User: My target is the ubiquinone biosynthesis O-methyltransferase from Rickettsia, possibly just one domain: MNNIQYYNNNAQEFYNRTINADLSDNYKAFTSYLPEKAHILDAGCGVGRDTKYFLSQGYQVTAFDGLTEMVKLATKETGIDVLHSTFQDINFKKSFDGVWAQATLLHVPYNETINVYKKVHAALKPEGIFYASYGYGSDIIQP

My starting antibody Fv is: VH: EVQLVESGGGLVQPGGSLRLSCAASGFTLSDYPLVWVRQAPGKGLEWVAFIMYDGSRKYYADTMKGRFTISRDNSKNTLYLQMNSLRAEDTAVYYCTRHGLGDDKRPVWGQGTLVTVSS VL: DIQMTQSPSSLSASVGDRVTITCSASSSFILIYWYQQKPGKSPKPWIYRTSNLASGVPSRFSGSGSGTDFTLTISSLQPEDFATYYCQHYNPTSTTFGQGTKVEIK

This is the structural model for those sequences.
Amino acid sequence: MNNIQYYNNNAQEFYNRTINADLSDNYKAFTSYLPEKAHILDAGCGVGRDTKYFLSQGYQVTAFDGLTEMVKLATKETGIDVLHSTFQDINFKKSFDGVWAQATLLHVPYNETINVYKKVHAALKPEGIFYASYGYGSDIIQP
Amino acid sequence: EVQLVESGGGLVQPGGSLRLSCAASGFTLSDYPLVWVRQAPGKGLEWVAFIMYDGSRKYYADTMKGRFTISRDNSKNTLYLQMNSLRAEDTAVYYCTRHGLGDDKRPVWGQGTLVTVSS
Amino acid sequence: DIQMTQSPSSLSASVGDRVTITCSASSSFILIYWYQQKPGKSPKPWIYRTSNLASGVPSRFSGSGSGTDFTLTISSLQPEDFATYYCQHYNPTSTTFGQGTKVEIK
Repeated sequence: MNNIQYYNNNAQEFYNRTINADLSDNYKAFTSYLPEKAHILDAGCGVGRDTKYFLSQGYQVTAFDGLTEMVKLATKETGIDVLHSTFQDINFKKSFDGVWAQATLLHVPYNETINVYKKVHAALKPEGIFYASYGYGSDIIQP
Repeated sequence: EVQLVESGGGLVQPGGSLRLSCAASGFTLSDYPLVWVRQAPGKGLEWVAFIMYDGSRKYYADTMKGRFTISRDNSKNTLYLQMNSLRAEDTAVYYCTRHGLGDDKRPVWGQGTLVTVSS
Repeated sequence: DIQMTQSPSSLSASVGDRVTITCSASSSFILIYWYQQKPGKSPKPWIYRTSNLASGVPSRFSGSGSGTDFTLTISSLQPEDFATYYCQHYNPTSTTFGQGTKVEIK
């Protein structure tokens, strides 16, 4: 077994486990900090799975993804106007009660990481929370 | 030519029912979520209901909840609004709309159909 | 729930004037839409995603804003611009229109 096959196999197992068990617990933890009908940013929304969940709970959701194909799929699946944008290009100010970044920040180049965190902090309302998932880990950050 | 055409409006007594239809042409309805919006005479625009492209999710304005039902038949390229327990304040022109989503899509509005609730 | 308030509710202006209409929300929004409506007609899409002109909209129109405050500006008013303008917030679980701003000829 070569290193590429090993990482692919382990990455898939990690992804499957996170999607199933940890994601449900992470939804609960994240939403426990939110006011009723909160406004959530789904940052790097992919096909829109988490956006659909938050909408089903009555939240307002804004979403973006950097891939045109993901934006098309997510727009159809969610019914919201998904933005074609990147973490580096967002410029939101005090707009969201929560930012949800499921497994997307690990793709940000190292030299851009601090600026991206500054942009996320700027996007949050006072007392807004930031959820991020990094490989096997996740974290909820309050201002 | 992309079009939405409403029908089924008319005069109805309070407590009555009407079913509005909206026929789509020039595009595939099943690719889009759809919306009903109304406008009372001399008043502004008011959202009524939303339905997903496949009908799996529906959302209503609070004042219509329980009285109005949005539905779609994608095989007929048609949107519906069933209105029950009508009140005088439901008097309005009813528009169906395809909300613009994505970079290259634009909202489409029908011409409207008038519903008058009066005894 | 969510309220959107346009200001002013009406205005009178002359051809060539610069006109600014504001839309203020009771809750933060990221994307809003503007519609133009003439008497007896259905609303026409005018500006989408806060700042993008719909097809066929003259370049004298512009949109801007973020958070709770948004504007539609006409840099030099023309006779065909006299209409009522509505702002809109769109989300599947919550969709709200402003009450409208009527722009009249002076």

Where does it sit?

Reply: It covers the target's T75–H84 stretch, running from a helix through a loop into a strand, and a neighboring patch around F92 and F96. All structures and binding effects here are computed, not measured. HC and LC mark the antibody's heavy and light chains, each numbered sequentially; unprefixed residues belong to the target.

User: What does HC Y53→L + LC T93→V do?

Reply: HC Y53 rests on K76 and hydrogen-bonds to E77; LC T93 touches L55 and hydrogen-bonds to the Y59 backbone. The pair is predicted to diminish binding. Both replacements keep the packing without the hydrogen bonds, but neither can be singled out as the cause.

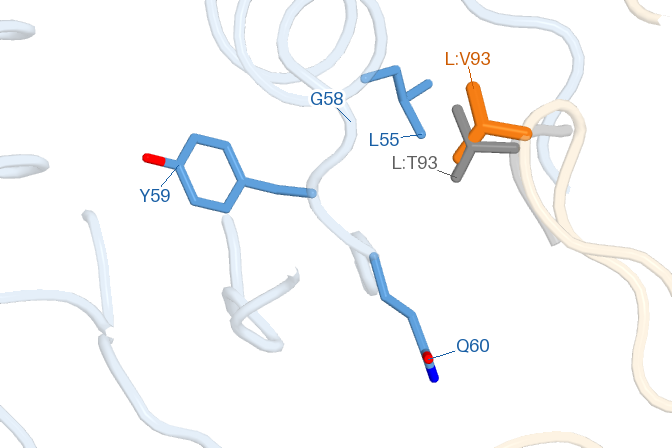
LC T93→V near L55, Y59 and Q60, with the old side chain gray, the new one orange and target residues blue. Only one of the repeated predictions is pictured each time, with dashes for its possible hydrogen bonds; the description keeps to bonds found in a majority of the models.

User: And HC Y53→H alone?

Reply: This replaces the same tyrosine beside K76 and E77. Predicted binding is about unchanged, so the starting design remains the current lead. Histidine lies against K76 and hydrogen-bonds to its backbone, suggesting that the E77 bond is dispensable.

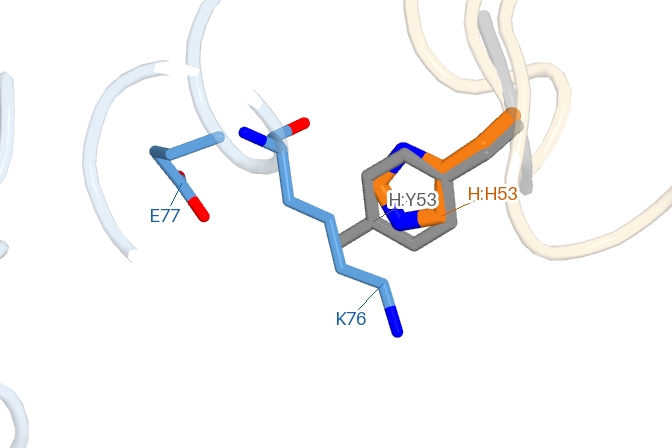
HC Y53→H beside K76 and E77.

User: What about HC L101→Y + LC P92→Y?

Reply: HC L101 touches T75, G79 and D81; LC P92 touches L55, G79 and I80. By the model, this design is about as likely to bind. HC Y101 meets T75 and I80, while LC Y92 keeps proline's partners and hydrogen-bonds to the L55 backbone. Losses elsewhere, including at T78, may offset the gains.

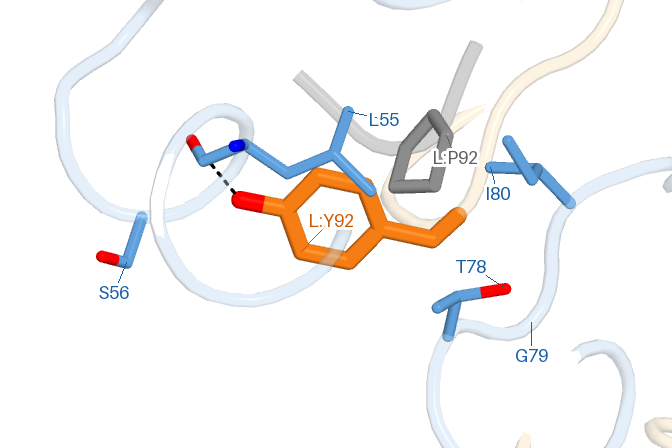
LC P92→Y with L55, G79 and I80.

User: How does LC F29→R + LC R49→T fare?

Reply: LC F29 leans on Q60, while LC R49 forms a salt bridge with D81 and hydrogen-bonds to the V82 backbone. The design is less likely to bind, by the model. LC R29 reaches F92, but LC T49 has no lasting contact, and HC G102 loses its bond to D81. Poorer pairing of that acidic residue is a plausible cause.

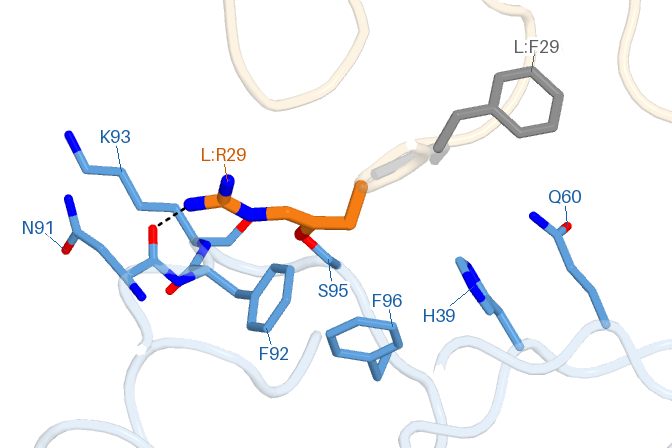
LC F29→R near Q60, F92 and F96.

User: What happens with HC D104→E?

Reply: HC D104, in the third heavy-chain binding loop, has no stable target contact. The substitution is predicted to boost binding, and this design becomes the current lead. Glutamate keeps the charge on a longer side chain but also finds no steady partner, so contacts don't explain the gain.

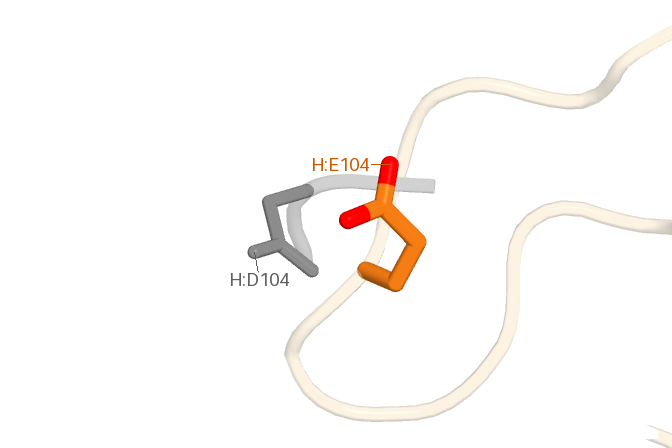
HC D104→E, with no target residue close enough to draw.

User: And HC D103→S + LC I30→L?

Reply: HC D103 grazes T68, V71 and H84; LC I30 nestles against F92, S95 and F96. Together the substitutions are predicted to diminish binding. Neither new residue holds a contact. Leucine is hydrophobic like isoleucine but branches farther from the backbone, so it may fit the aromatic patch poorly.

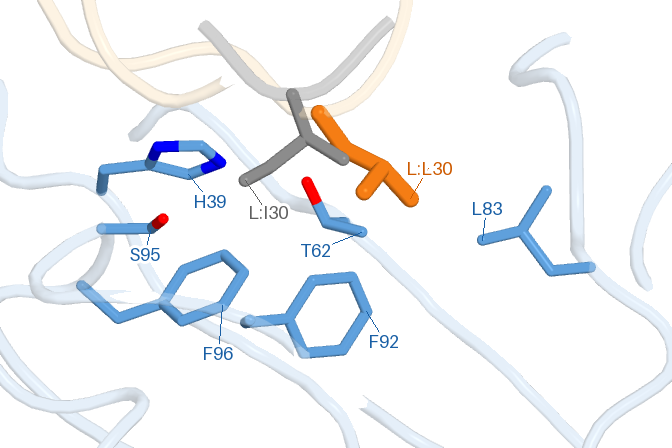
LC I30→L near F92, S95 and F96.

User: What about HC M52→R + LC R49→L?

Reply: HC M52 lies along E77, T78 and G79; LC R49 engages D81, V82 and L83. This design is far less likely to bind, by the model. It cannot be placed reliably on the target, so its contacts are unknown. Removing the D81 salt bridge and putting charge into a packed position could both contribute.

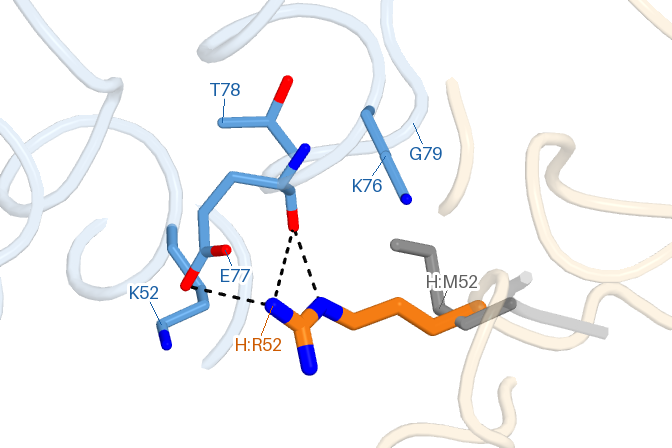
HC M52→R with E77, T78 and G79.

User: What does LC F29→V + LC T93→S do?

Reply: In the current lead, LC F29 touches Q60 and LC T93 only brushes L55. The pair is predicted to boost binding and is carried forward with HC D104→E. Neither smaller residue keeps a steady contact, while LC I30 gains H39 and LC L31 leaves L83. The first light-chain loop may settle more favorably, though neither substitution earns separate credit.

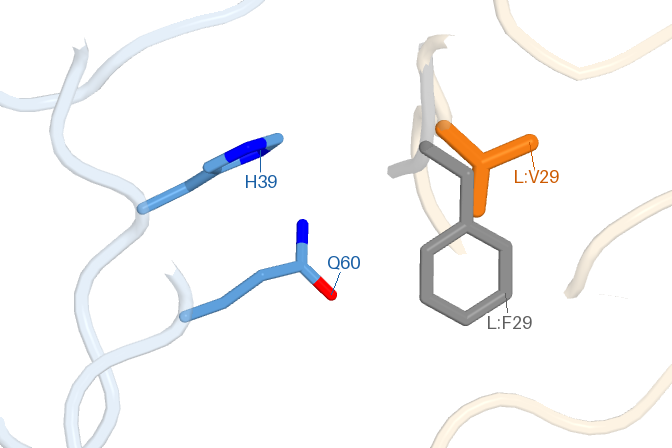
LC F29→V near H39 and Q60.

User: And LC I30→M?

Reply: LC I30 now sits against H39, F92 and F96. Methionine is predicted to diminish binding sharply. It keeps F92 but trades H39 and F96 for T62, and the salt bridge from HC D31 to K76 disappears. This patch seems to need isoleucine's compact, branched shape as well as its hydrophobicity.

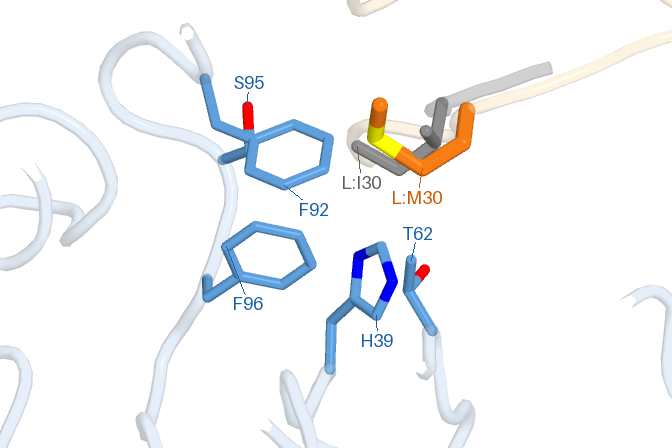
LC I30→M among H39, T62, F92 and F96.

User: How about HC Y53→F + LC S28→H?

Reply: HC Y53 rests on K76, and LC S28 skims H39 and Q60. Predicted binding holds level, so the current lead stays. Phenylalanine preserves the K76 packing, suggesting the hydroxyl matters little, while histidine adds only glancing contacts.

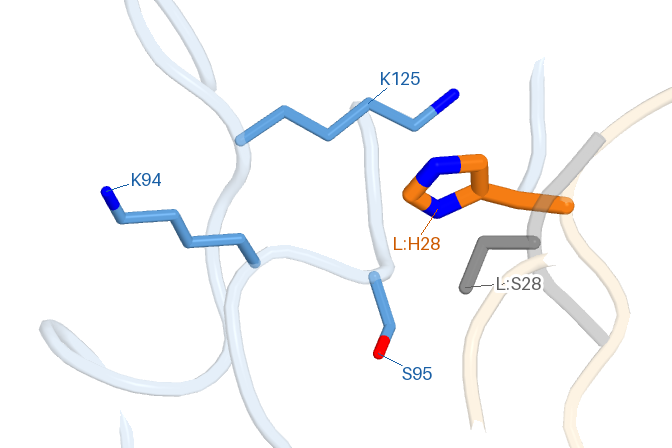
LC S28→H near K94, S95 and K125.

User: What happens with HC M52→L?

Reply: HC M52 covers T78 and G79. The design is about as likely to bind, by the model, and is not kept. Leucine shifts to E77 and T78, apparently supplying comparable nonpolar packing at the helix end.

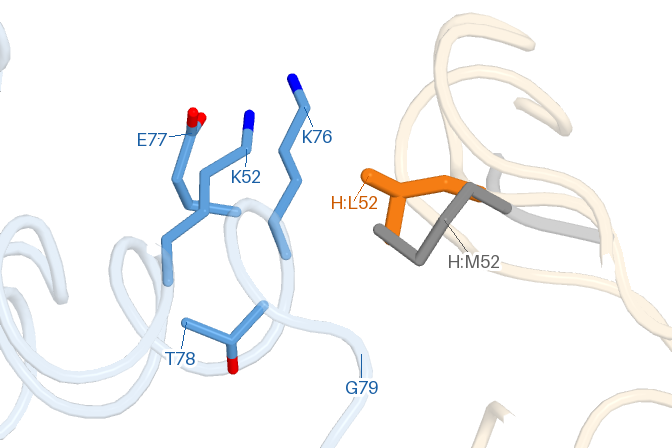
HC M52→L beside E77, T78 and G79.

User: And HC Y53→H on the current lead?

Reply: The tyrosine's partner here is K76. Modelled binding is essentially unchanged, and tyrosine stays. Histidine also lies against K76, so a flat ring along the lysine's hydrocarbon stem may be enough.

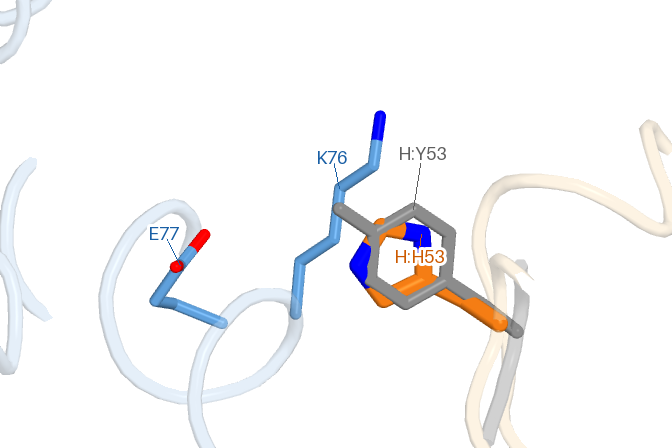
HC Y53→H with K76 and E77.

User: What about HC D103→F + LC P92→G?

Reply: HC D103 just reaches H84, and LC P92 presses on I80. Predicted binding is much the same, so neither substitution is kept. Phenylalanine spreads over T68, V71, K72 and H84, while glycine only brushes T78, G79 and I80. Packing gained at one position may cancel packing lost at the other.

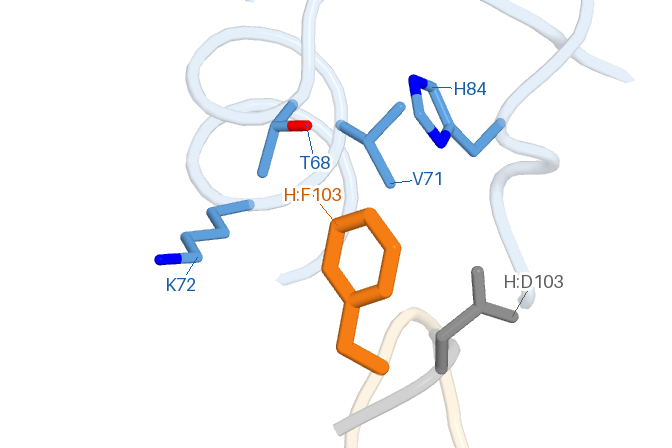
HC D103→F near T68, V71, K72 and H84.

User: How does HC Y53→T + LC Y33→K fare?

Reply: HC Y53 contacts K76, and LC Y33 hydrogen-bonds to D81. By the model, this design is much less likely to bind. Threonine hardly reaches K76, and lysine makes no lasting contact despite a charge complementary to D81. Lost ring packing, a lost hydrogen bond or both may be responsible.

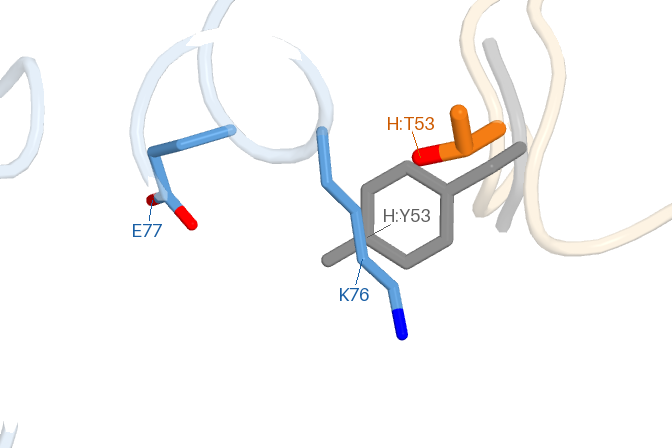
HC Y53→T beside K76 and E77.

User: And HC D31→T + LC R49→Y?

Reply: Both form salt bridges, HC D31 with K76 and LC R49 with D81. The pair is predicted to diminish binding greatly. Threonine has no steady partner, and LC I30 slips off H39 and F96. Tyrosine touches and hydrogen-bonds to D81, but that probably cannot make up for the missing charge pairs.

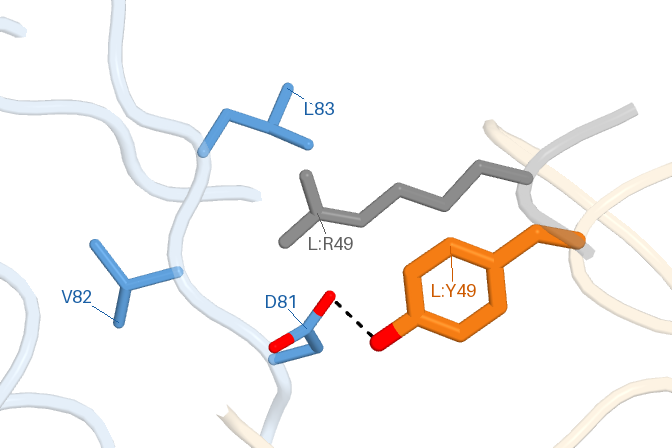
LC R49→Y with D81, V82 and L83.

User: What does LC S28→R + LC I30→H do?

Reply: LC S28 grazes H39 and Q60; LC I30 fits against H39, F92 and F96. The design is less likely to bind, by the model. LC R28 adds hydrogen bonds to Q60 and the K93 and K94 backbones, while LC H30 meets T62 and F92 but misses H39 and F96. Losing isoleucine's fit probably outweighs the new bonds.

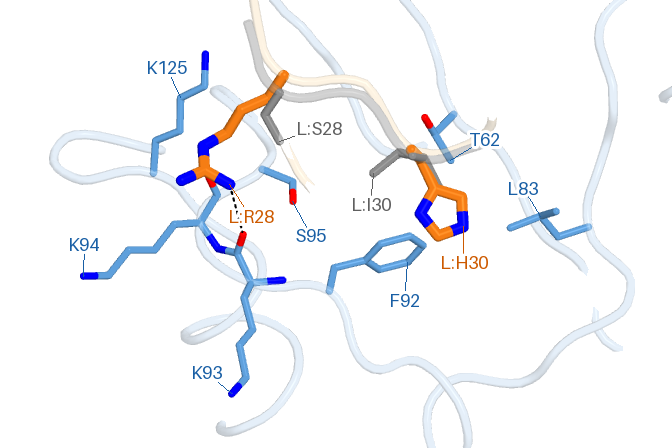
LC S28→R + LC I30→H near T62, F92, K93 and K94.

User: Which design is best overall?

Reply: The one carrying HC D104→E + LC F29→V + LC T93→S. By the model, it is far more likely to bind than the starting design, and its interface is predicted with confidence.

Its sequence is: VH: EVQLVESGGGLVQPGGSLRLSCAASGFTLSDYPLVWVRQAPGKGLEWVAFIMYDGSRKYYADTMKGRFTISRDNSKNTLYLQMNSLRAEDTAVYYCTRHGLGDEKRPVWGQGTLVTVSS VL: DIQMTQSPSSLSASVGDRVTITCSASSSVILIYWYQQKPGKSPKPWIYRTSNLASGVPSRFSGSGSGTDFTLTISSLQPEDFATYYCQHYNPSSTTFGQGTKVEIK

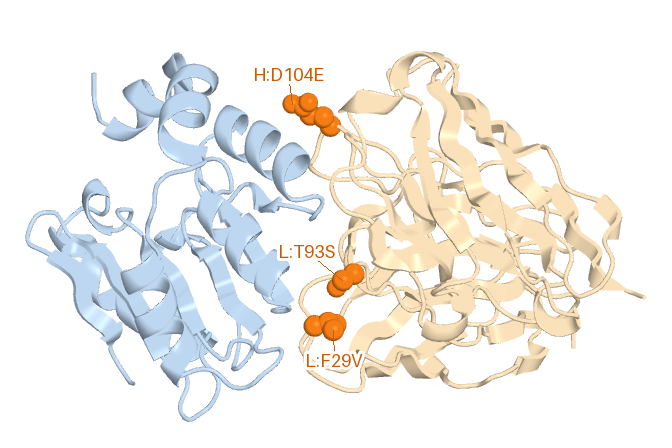
The whole final complex, with the target pale blue, the binder pale orange and side chains that differ from the start as orange spheres.

User: What does this target want from a binder?

Reply: The predictions favor surrounding D81 with a positive charge from LC R49 and hydrogen bonds from LC Y33 and the HC G102 backbone. They favor isoleucine at LC 30 against H39, F92 and F96. K76 appears best served by an acid at HC 31 and a ring at HC 53, whether tyrosine, phenylalanine or histidine. Methionine or leucine at HC 52 covers T78, while HC L101, LC Y90 and LC P92 line the stretch from T75 to D81.

Glutamate at HC 104 and the pairing of LC V29 with LC S93 are also favored, though none contacts the target steadily. The predictions argue against removing the salt bridges or replacing LC Y33 or LC I30, although among these only LC I30 is changed in isolation. Extra contacts at the rim bring no predicted gain in designs that also give up existing packing.